Side-chain requirements of a nanobody designed against a DsrE family protein

The target was a DsrE family protein from Thermithiobacillus, possibly a single domain of it, and the binding site lay on its helices.

Target sequence: MHWTIIIQSSPDAPQNPAFTALRLAGAAVADGEKVCLFLVEGALQLALQSPDIQGDEHFQAQRDMLLEYIEIGMNVQACGMCLTRECKNEGDLLPGVAKGSMKTLVASIRNSDRVLTF

Starting nanobody sequence: QVQLQESGGGLVQPGGSLRLSCAASGLTYDGKSMSWYRQAPGKERELVATTYGFVPLPQYADSVKGRFTISRDNAKNTVSLQMNSLKPEDTAVYYCNLHYYSYGVRYDYWGQGTQVTVSS

In silico complex, binder last:
Amino acid sequence: MHWTIIIQSSPDAPQNPAFTALRLAGAAVADGEKVCLFLVEGALQLALQSPDIQGDEHFQAQRDMLLEYIEIGMNVQACGMCLTRECKNEGDLLPGVAKGSMKTLVASIRNSDRVLTF
Amino acid sequence: QVQLQESGGGLVQPGGSLRLSCAASGLTYDGKSMSWYRQAPGKERELVATTYGFVPLPQYADSVKGRFTISRDNAKNTVSLQMNSLKPEDTAVYYCNLHYYSYGVRYDYWGQGTQVTVSS
Repeated sequence: MHWTIIIQSSPDAPQNPAFTALRLAGAAVADGEKVCLFLVEGALQLALQSPDIQGDEHFQAQRDMLLEYIEIGMNVQACGMCLTRECKNEGDLLPGVAKGSMKTLVASIRNSDRVLTF
Repeated sequence: QVQLQESGGGLVQPGGSLRLSCAASGLTYDGKSMSWYRQAPGKERELVATTYGFVPLPQYADSVKGRFTISRDNAKNTVSLQMNSLKPEDTAVYYCNLHYYSYGVRYDYWGQGTQVTVSS
């Protein structure tokens, strides 16, 4: 099945919603699901080559998880409008992260059997 | 200093079995990916099996699915490759690889390799 996982929470948010989403994405892939990760708002920090958040082991562990998922071939997209708001462009994303849009998110949702937001 | 040491290679007849082992020193396996690669003479090195740091299911090359099993033992800091139903096509030098991401940087470590020969 196809899953769309939307992460809007900052990687340092209380209750660790972004970390939970990443753990779920890994478990879903292991179960044979196809996962699209869509990163918006605070979660954009996970996908930047030079994030504004630094030094925190918890943040870095989440990025290291994301890098492994990209290596495996997971579809990872970052919101283009969020990038523009932060005065960034597609070149500021980690290699393997695609620039996405509300249009690409709608397409992902339409083609998914499950949609989850964190 | 990280060191990887392979063992368990050798000569075996078609249909036989071997168990390769890779011991790591200098770091622990927690959160790190361990892989087996192989390289036959005159061919490019190819991935055989991987146990990932964060994804909880090992993955295999199509050519070895159902015959090879990768496993890890965190207490002994080792990864193993059980190779069953061996074929002449499995003849190669087998390399252990450890890789991981830390603070966005990819680290790679390789063993020296162990020869597996499948021959009548």

The site combined the target's acidic Asp64, Glu68 and Glu71 with a largely nonpolar patch formed by Gly26, Val29, Ala30, Tyr69 and Ile72. The nanobody, numbered sequentially along its chain, placed CDR2 against Glu68 and that patch, and CDR3 along the stretch from Gln60 to Glu71. All structures and binding effects described here were predicted by computation, not measured in a laboratory. Each mutant was made from, and compared with, the best design so far, called the parent sequence.

The first mutant combined Y52L, Y101N and G104Y. In CDR2, Tyr52 had rested on the target's Glu68 and Ile72. In CDR3, Tyr101 had lain against Asp64 and Leu67 and hydrogen-bonded to Glu71, while Gly104 only grazed the helix. The predicted change in binding was a large decrease. No reliable pose emerged, so lost aromatic packing could not be distinguished from crowding at position 104.

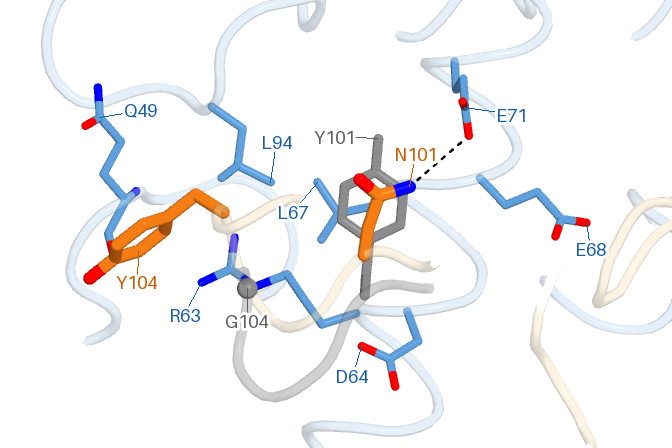
Y101N and G104Y are shown near target Arg63, Asp64, Leu67 and Glu71, with old side chains gray, new ones orange and target residues blue. Throughout, dashed lines are the polar contacts of just the one model drawn; the text counts only contacts that most of the models share.

Y52D, V55T and R106L altered Tyr52 along with Val55, which had contacted the target's Ala30, Tyr69 and Ile72, and Arg106, which had formed a salt bridge with Glu71. The net result was much poorer predicted binding. The complex could not be modelled with confidence. Adding a carboxylate and removing a positive charge plausibly suited this acidic surface badly.

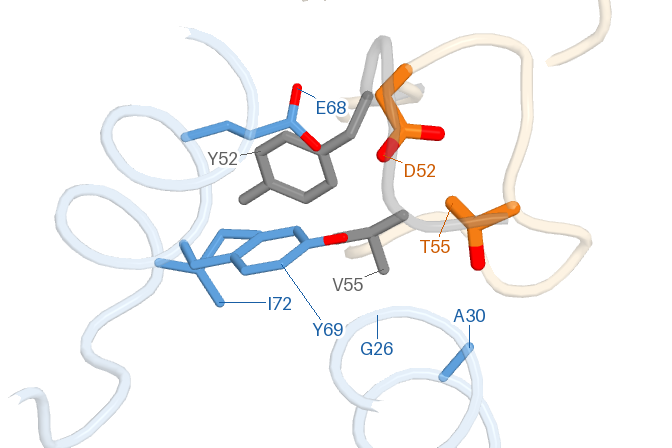
V55T and Y52D are laid onto the earlier design's pose, beside target Ala30, Glu68, Tyr69 and Ile72.

Y101K, S102W and Y103R rewrote a stretch of CDR3. Next to Tyr101, Ser102 had brushed the target's Asp64, and Tyr103 had leaned on Gln60 while its backbone hydrogen-bonded to Asp64. Introduced together, the edits were a major setback for predicted binding. The placement of the binder became uncertain, suggesting that added positive charge was not enough to hold it on an acidic site.

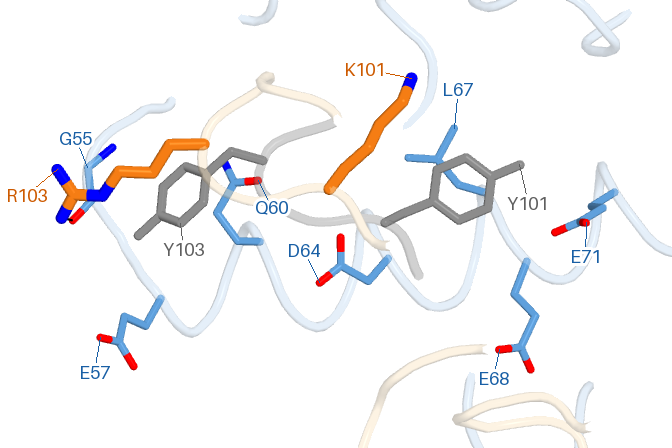
Y101K and Y103R appear with target Glu57, Gln60, Asp64 and Glu71.

S33Y, F54G and V55S changed residues that had all hydrogen-bonded to the target's Glu68, Ser33 from CDR1 and the others through the CDR2 backbone. Phe54 had also covered target Asp64, Met65 and Glu68. Following these edits, the binder was expected to bind far less tightly. It had no dependable pose, perhaps because CDR2 had lost much of its nonpolar surface.

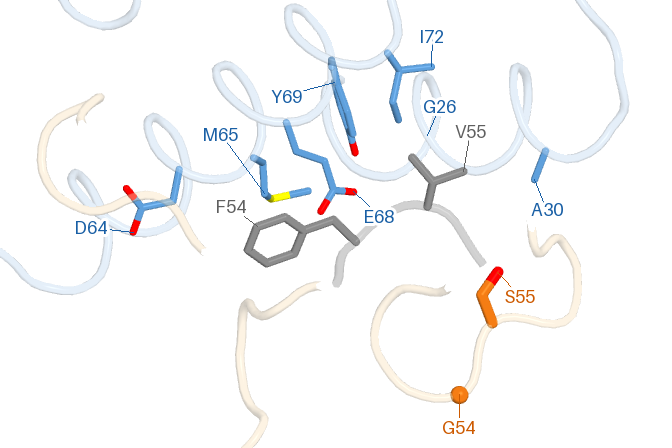
V55S and F54G are superposed on the earlier design's pose, near target Met65, Glu68, Tyr69 and Ile72.

Y103R was then made alone, replacing the ring that had lain on the target's Gln60. The predicted change in binding was essentially none, and the parent sequence was retained. Arg103 still met Gln60 but lost the backbone hydrogen bond to Asp64. This tolerance pointed to Y101K, S102W or the combination as the source of the earlier CDR3 loss.

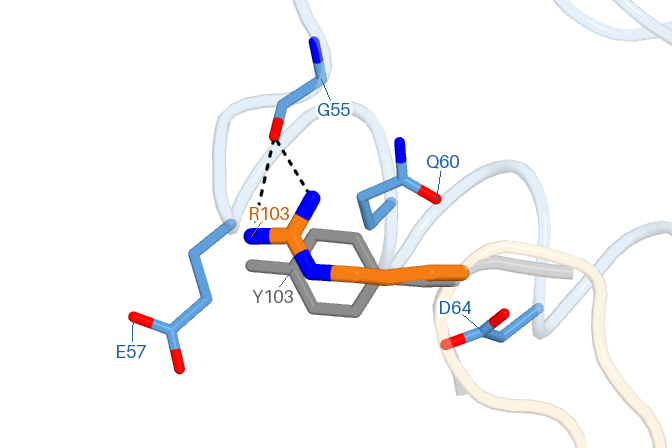
Y103R is shown with target Gly55, Glu57, Gln60 and Asp64.

S33R, Y101F and R106F replaced the polar groups through which Ser33 had engaged the target's Glu68, and Tyr101 and Arg106 its Glu71. The outcome was far poorer computed binding, without a trustworthy pose. Phenylalanine side chains cannot supply those bonds to Glu71, although a bulky arginine at position 33 may also have contributed.

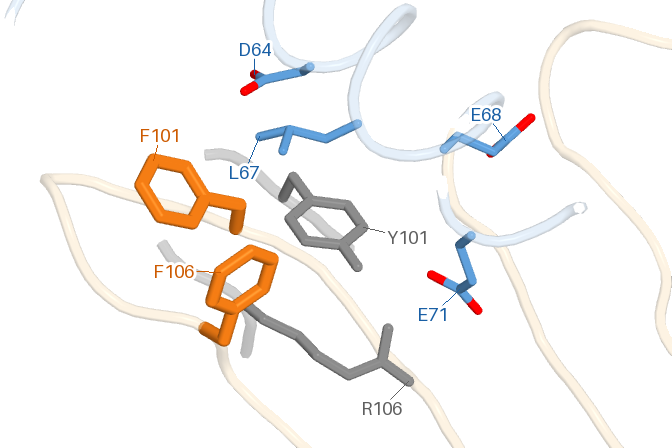
Y101F and R106F are placed on the earlier design's pose, with target Asp64, Leu67, Glu68 and Glu71.

Y103N put a small amide in place of the tyrosine that had touched the target's Gln60 and Asp64. In this binder, the edit was an improvement for predicted binding, and the mutant became the parent sequence. Asn103 kept both the packing and the backbone hydrogen bond, so the contacts did not explain the gain. Asparagine, common in turns, may have suited the loop's shape.

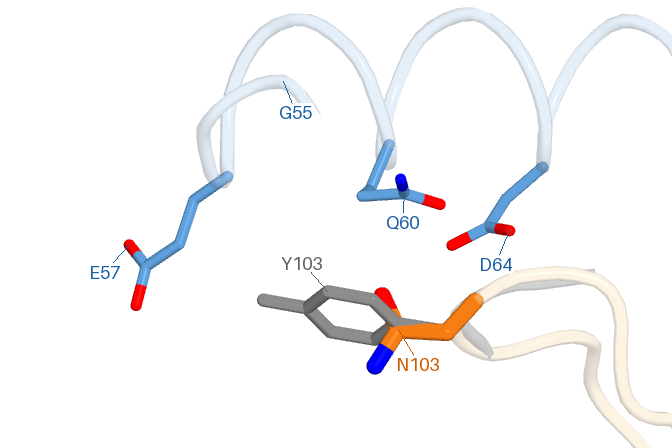
Y103N appears beside target Gln60 and Asp64.

Y52I, F54L and S102K exchanged the CDR2 aromatics for aliphatic residues and lengthened the side chain near the target's Asp64. Tyr52 had by then reached target Glu71 as well as Glu68 and Ile72. After these edits, the binder was predicted to hold the target much less tightly. Ile52 packed only against Glu68 and Leu54 only against Met65, and the backbone of binder residues 53 to 55 lost its hydrogen bonds to Glu68. New contacts with that glutamate from His99 and Tyr101 apparently could not compensate.

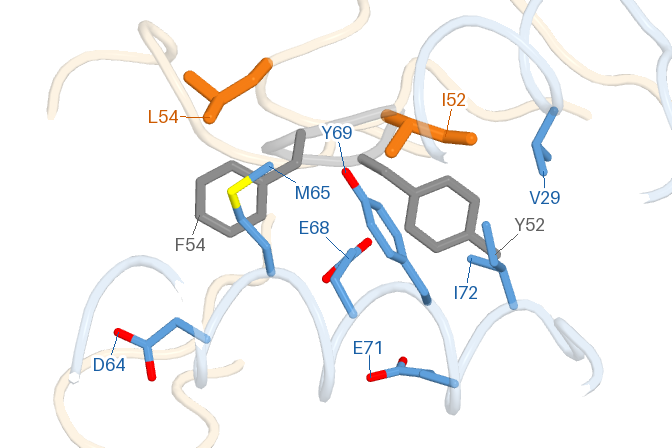
F54L and Y52I are shown among target Met65, Glu68, Glu71 and Ile72.

Y52F, F54K and P56F altered the same aromatics around the target's Glu68, together with Pro56, which had sat against target Ala30. The computed effect on binding was a steep decrease. No convincing pose was found, leaving the roles of the missing hydroxyl, the flexible lysine and the added ring unresolved.

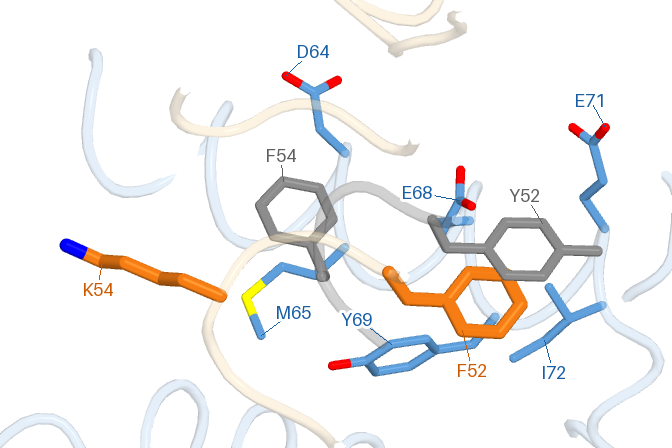
Y52F and F54K appear with target Asp64, Met65, Glu68 and Ile72.

P58I changed a CDR2 residue that had made no lasting contact with the target. The result was improved predicted binding, and the edit was carried forward. Ile58 made no stable contact either, but binder Val55 gained target Gly26, Leu57 moved from Ala30 to Ile72, and Tyr101 gained Glu68. Releasing proline's backbone constraint probably let the loop settle differently on the nonpolar patch.

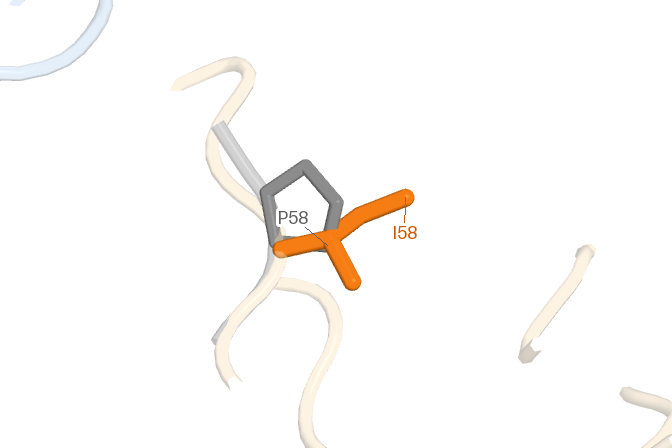
P58I is shown with no target residue close enough to be drawn.

Y52L, made alone, removed the ring that had spanned the target's Glu68, Glu71 and Ile72. Introduced into the parent sequence, it was a severe setback for modelled binding. Leu52 kept Glu68 and Ile72, and binder Leu57 and Gln59 gained packing, but Gly53 and Phe54 lost their backbone bonds to Glu68 and Val55 left Ala30. The tyrosine therefore seemed to hold the neighbouring backbone in register with Glu68.

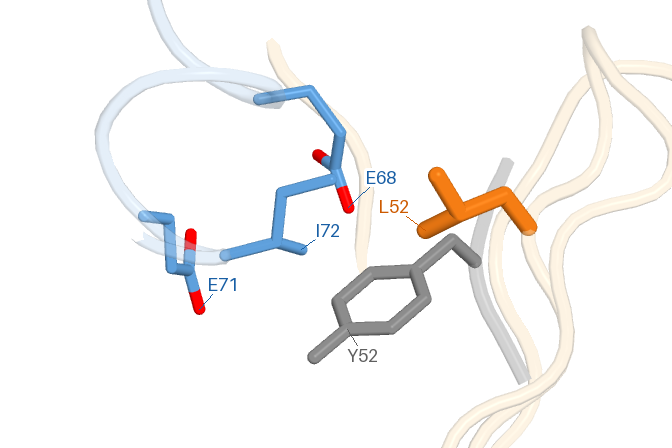
Y52L is shown against target Glu68, Glu71 and Ile72.

D30S, G31Y and P56D changed CDR1 residues that had no persistent target contact, and the proline that had rested on target Ala30. Following these edits, the binder was predicted to bind more tightly, and all three entered the parent sequence. Asp56 only skimmed Ala30, while the backbone of binder Gly104 gained a hydrogen bond to Asp64. The benefit may have been indirect and could not be assigned to one edit.

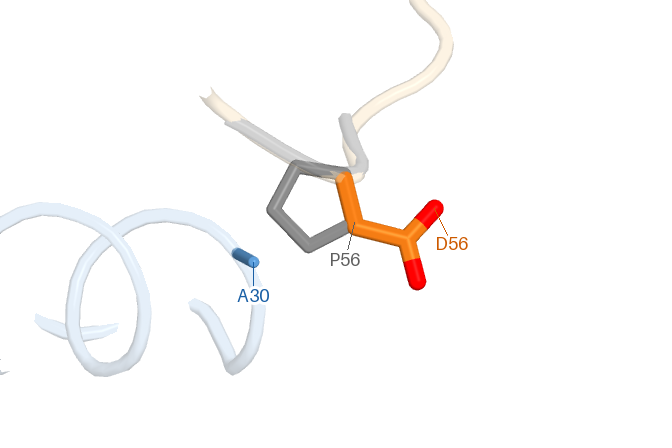
P56D appears next to target Ala30.

G53P replaced the CDR2 glycine whose backbone had hydrogen-bonded to the target's Glu68. The predicted change in binding was a large decrease. Pro53 touched Glu68 without that bond, as expected of a residue lacking an amide hydrogen. Binder Val55 also lost Gly26, Tyr101 lost Glu68 and Asn103 lost its bond to Asp64, which binder Tyr29 now engaged, suggesting a disturbance across the interface.

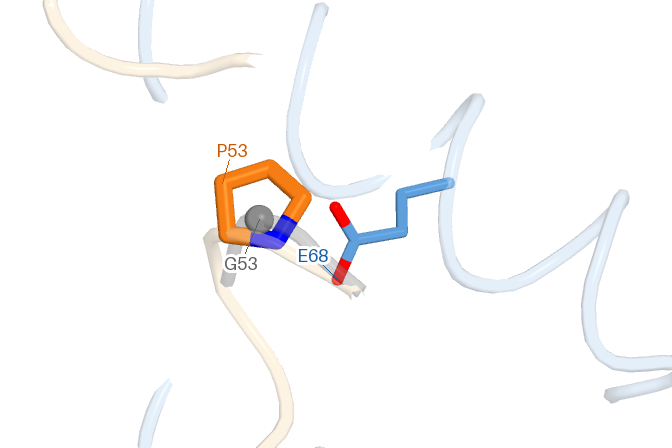
G53P is shown beside target Glu68.

F54H, S102R and G104S spanned two loops. Phe54 had packed against the target's Asp64, Met65 and Glu68, Ser102 had scarcely reached Asp64, and Gly104 had bonded to it through the backbone. The net result was improved predicted binding, and this mutant became the parent sequence. His54 gave up Asp64 but kept its other contacts, Arg102 remained peripheral, and Asn103 left Gln60. Ser104 retained the backbone bond and added hydrogen bonds to target Gln60 and Arg63, a plausible source of the gain, though no mutant isolated it.

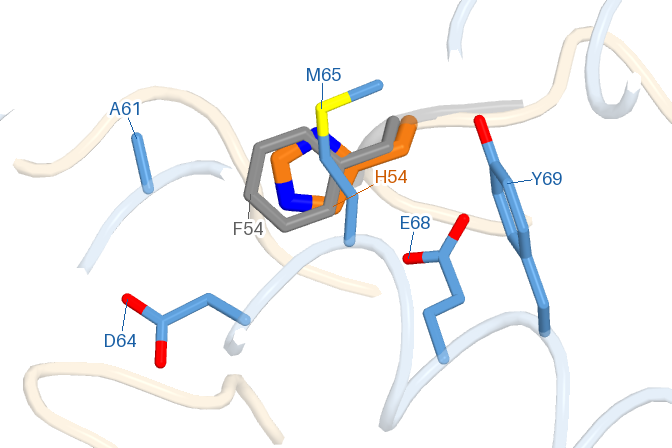
F54H appears with target Asp64, Met65, Glu68 and Tyr69.

D56P restored the original proline where aspartate had made only glancing contact with the target's Ala30. In this binder, the edit was neutral for predicted binding and was not kept. Pro56 rested on Ala30 again, so that contact seemed to matter little. The earlier gain may thus have come from the CDR1 edits, although the surrounding sequence had since changed.

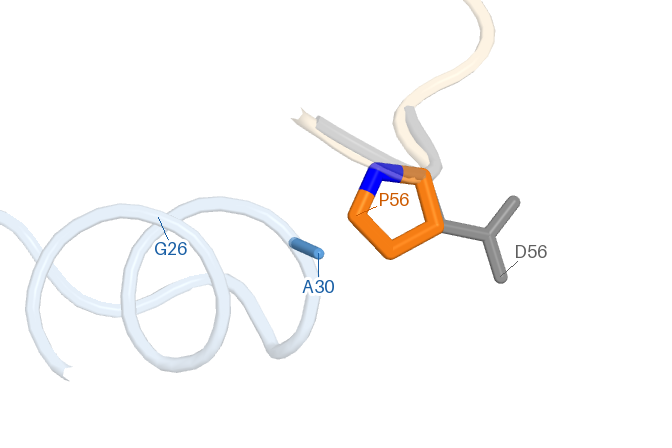
D56P is shown near target Gly26 and Ala30.

H54L, V55F and H99F introduced large hydrophobic residues. His54 had contacted the target's Met65 and Glu68, Val55 had reached the whole nonpolar patch, and His99 in CDR3 had packed against and hydrogen-bonded to Glu71. With these edits, the binder was expected to bind far less tightly. Leu54 lost Met65, Phe55 lost Gly26, Val29 and Ala30, and Phe99 hardly met Glu71. The CDR2 backbone bonds to Glu68 all disappeared, possibly because phenylalanine was too large for the valine's niche.

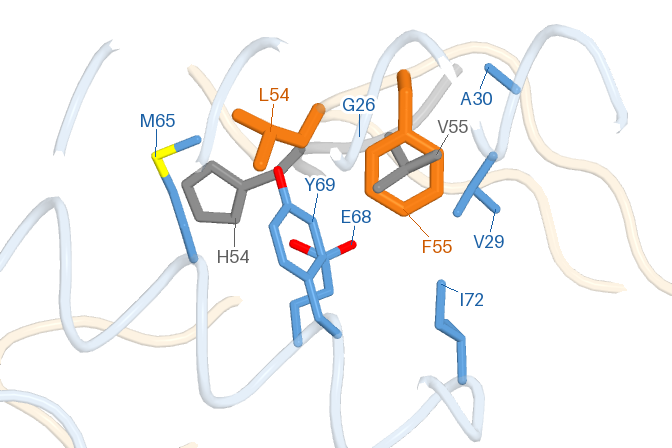
V55F and H54L appear among target Ala30, Met65, Glu68, Tyr69 and Ile72.

N103P replaced the CDR3 asparagine whose backbone had bonded to the target's Asp64. The computed change in binding was a sharp decrease. Pro103 lay against Gln60 and Arg63 without that bond, and binder Ser104 lost its bonds to Gln60 and Asp64. New bonds formed from Ser104 to the backbone of target Gln49 and from binder Tyr29 to Asp64. Because Arg103 had lost its backbone bond without penalty, wider distortion of the loop was the likelier cause.

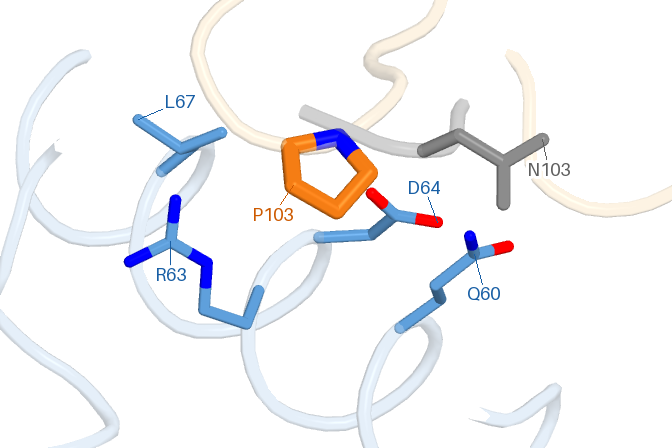
N103P is shown with target Gln60, Arg63, Asp64 and Leu67.

V55A, H99S and D108H shortened the valine on the nonpolar patch and the histidine at the target's Glu71, and replaced a CDR3 aspartate with no regular target contact. The outcome was poorer predicted binding. Ala55 kept its backbone bond to Glu68 but packed only against Gly26, and neither Ser99 nor His108 engaged the target consistently. The shorter side chains probably fell short of their former partners.

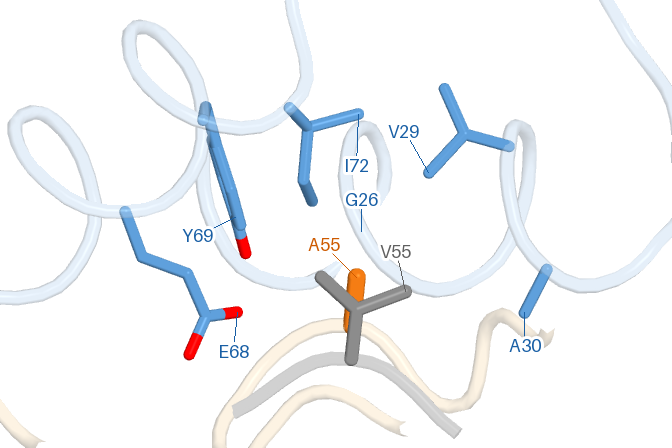
V55A appears with target Gly26, Val29, Ala30, Glu68, Tyr69 and Ile72.

The best design overall carried D30S, G31Y, F54H, P56D, P58I, S102R, Y103N and G104S. It was predicted to bind far better than the starting nanobody, and its interface was modelled with confidence.

Final sequence: QVQLQESGGGLVQPGGSLRLSCAASGLTYSYKSMSWYRQAPGKERELVATTYGHVDLIQYADSVKGRFTISRDNAKNTVSLQMNSLKPEDTAVYYCNLHYYRNSVRYDYWGQGTQVTVSS

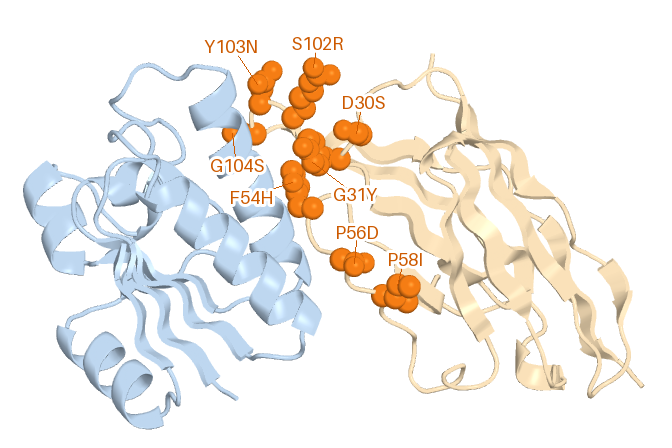
The whole final complex is shown with the target pale blue, the binder pale orange and the side chains that differ from the start as orange spheres.

Taken together, the predictions favoured a binder that presented the backbone of residues 53 to 55 to the target's Glu68. That arrangement was best served by tyrosine at 52, glycine at 53, an aromatic ring such as histidine or phenylalanine at 54, and a medium-sized nonpolar valine at 55 to fit the patch between target Ala30 and Ile72. Single edits supported the preferences at 52 and 53, and for isoleucine over proline at 58, whereas those at 54 and 55 rested on combined edits.

In CDR3, the predictions favoured keeping His99, Tyr101 and Arg106 as hydrogen-bonding or charged partners for the target's Glu71, with small polar residues, Asn103 and Ser104, facing its Gln60, Arg63 and Asp64. Binder positions 56 and 102 appeared more permissive. The changes to avoid were proline at 53 or 103, an aliphatic replacement for Tyr52, and combinations that resized Val55 or deprived Glu71 of its polar partners.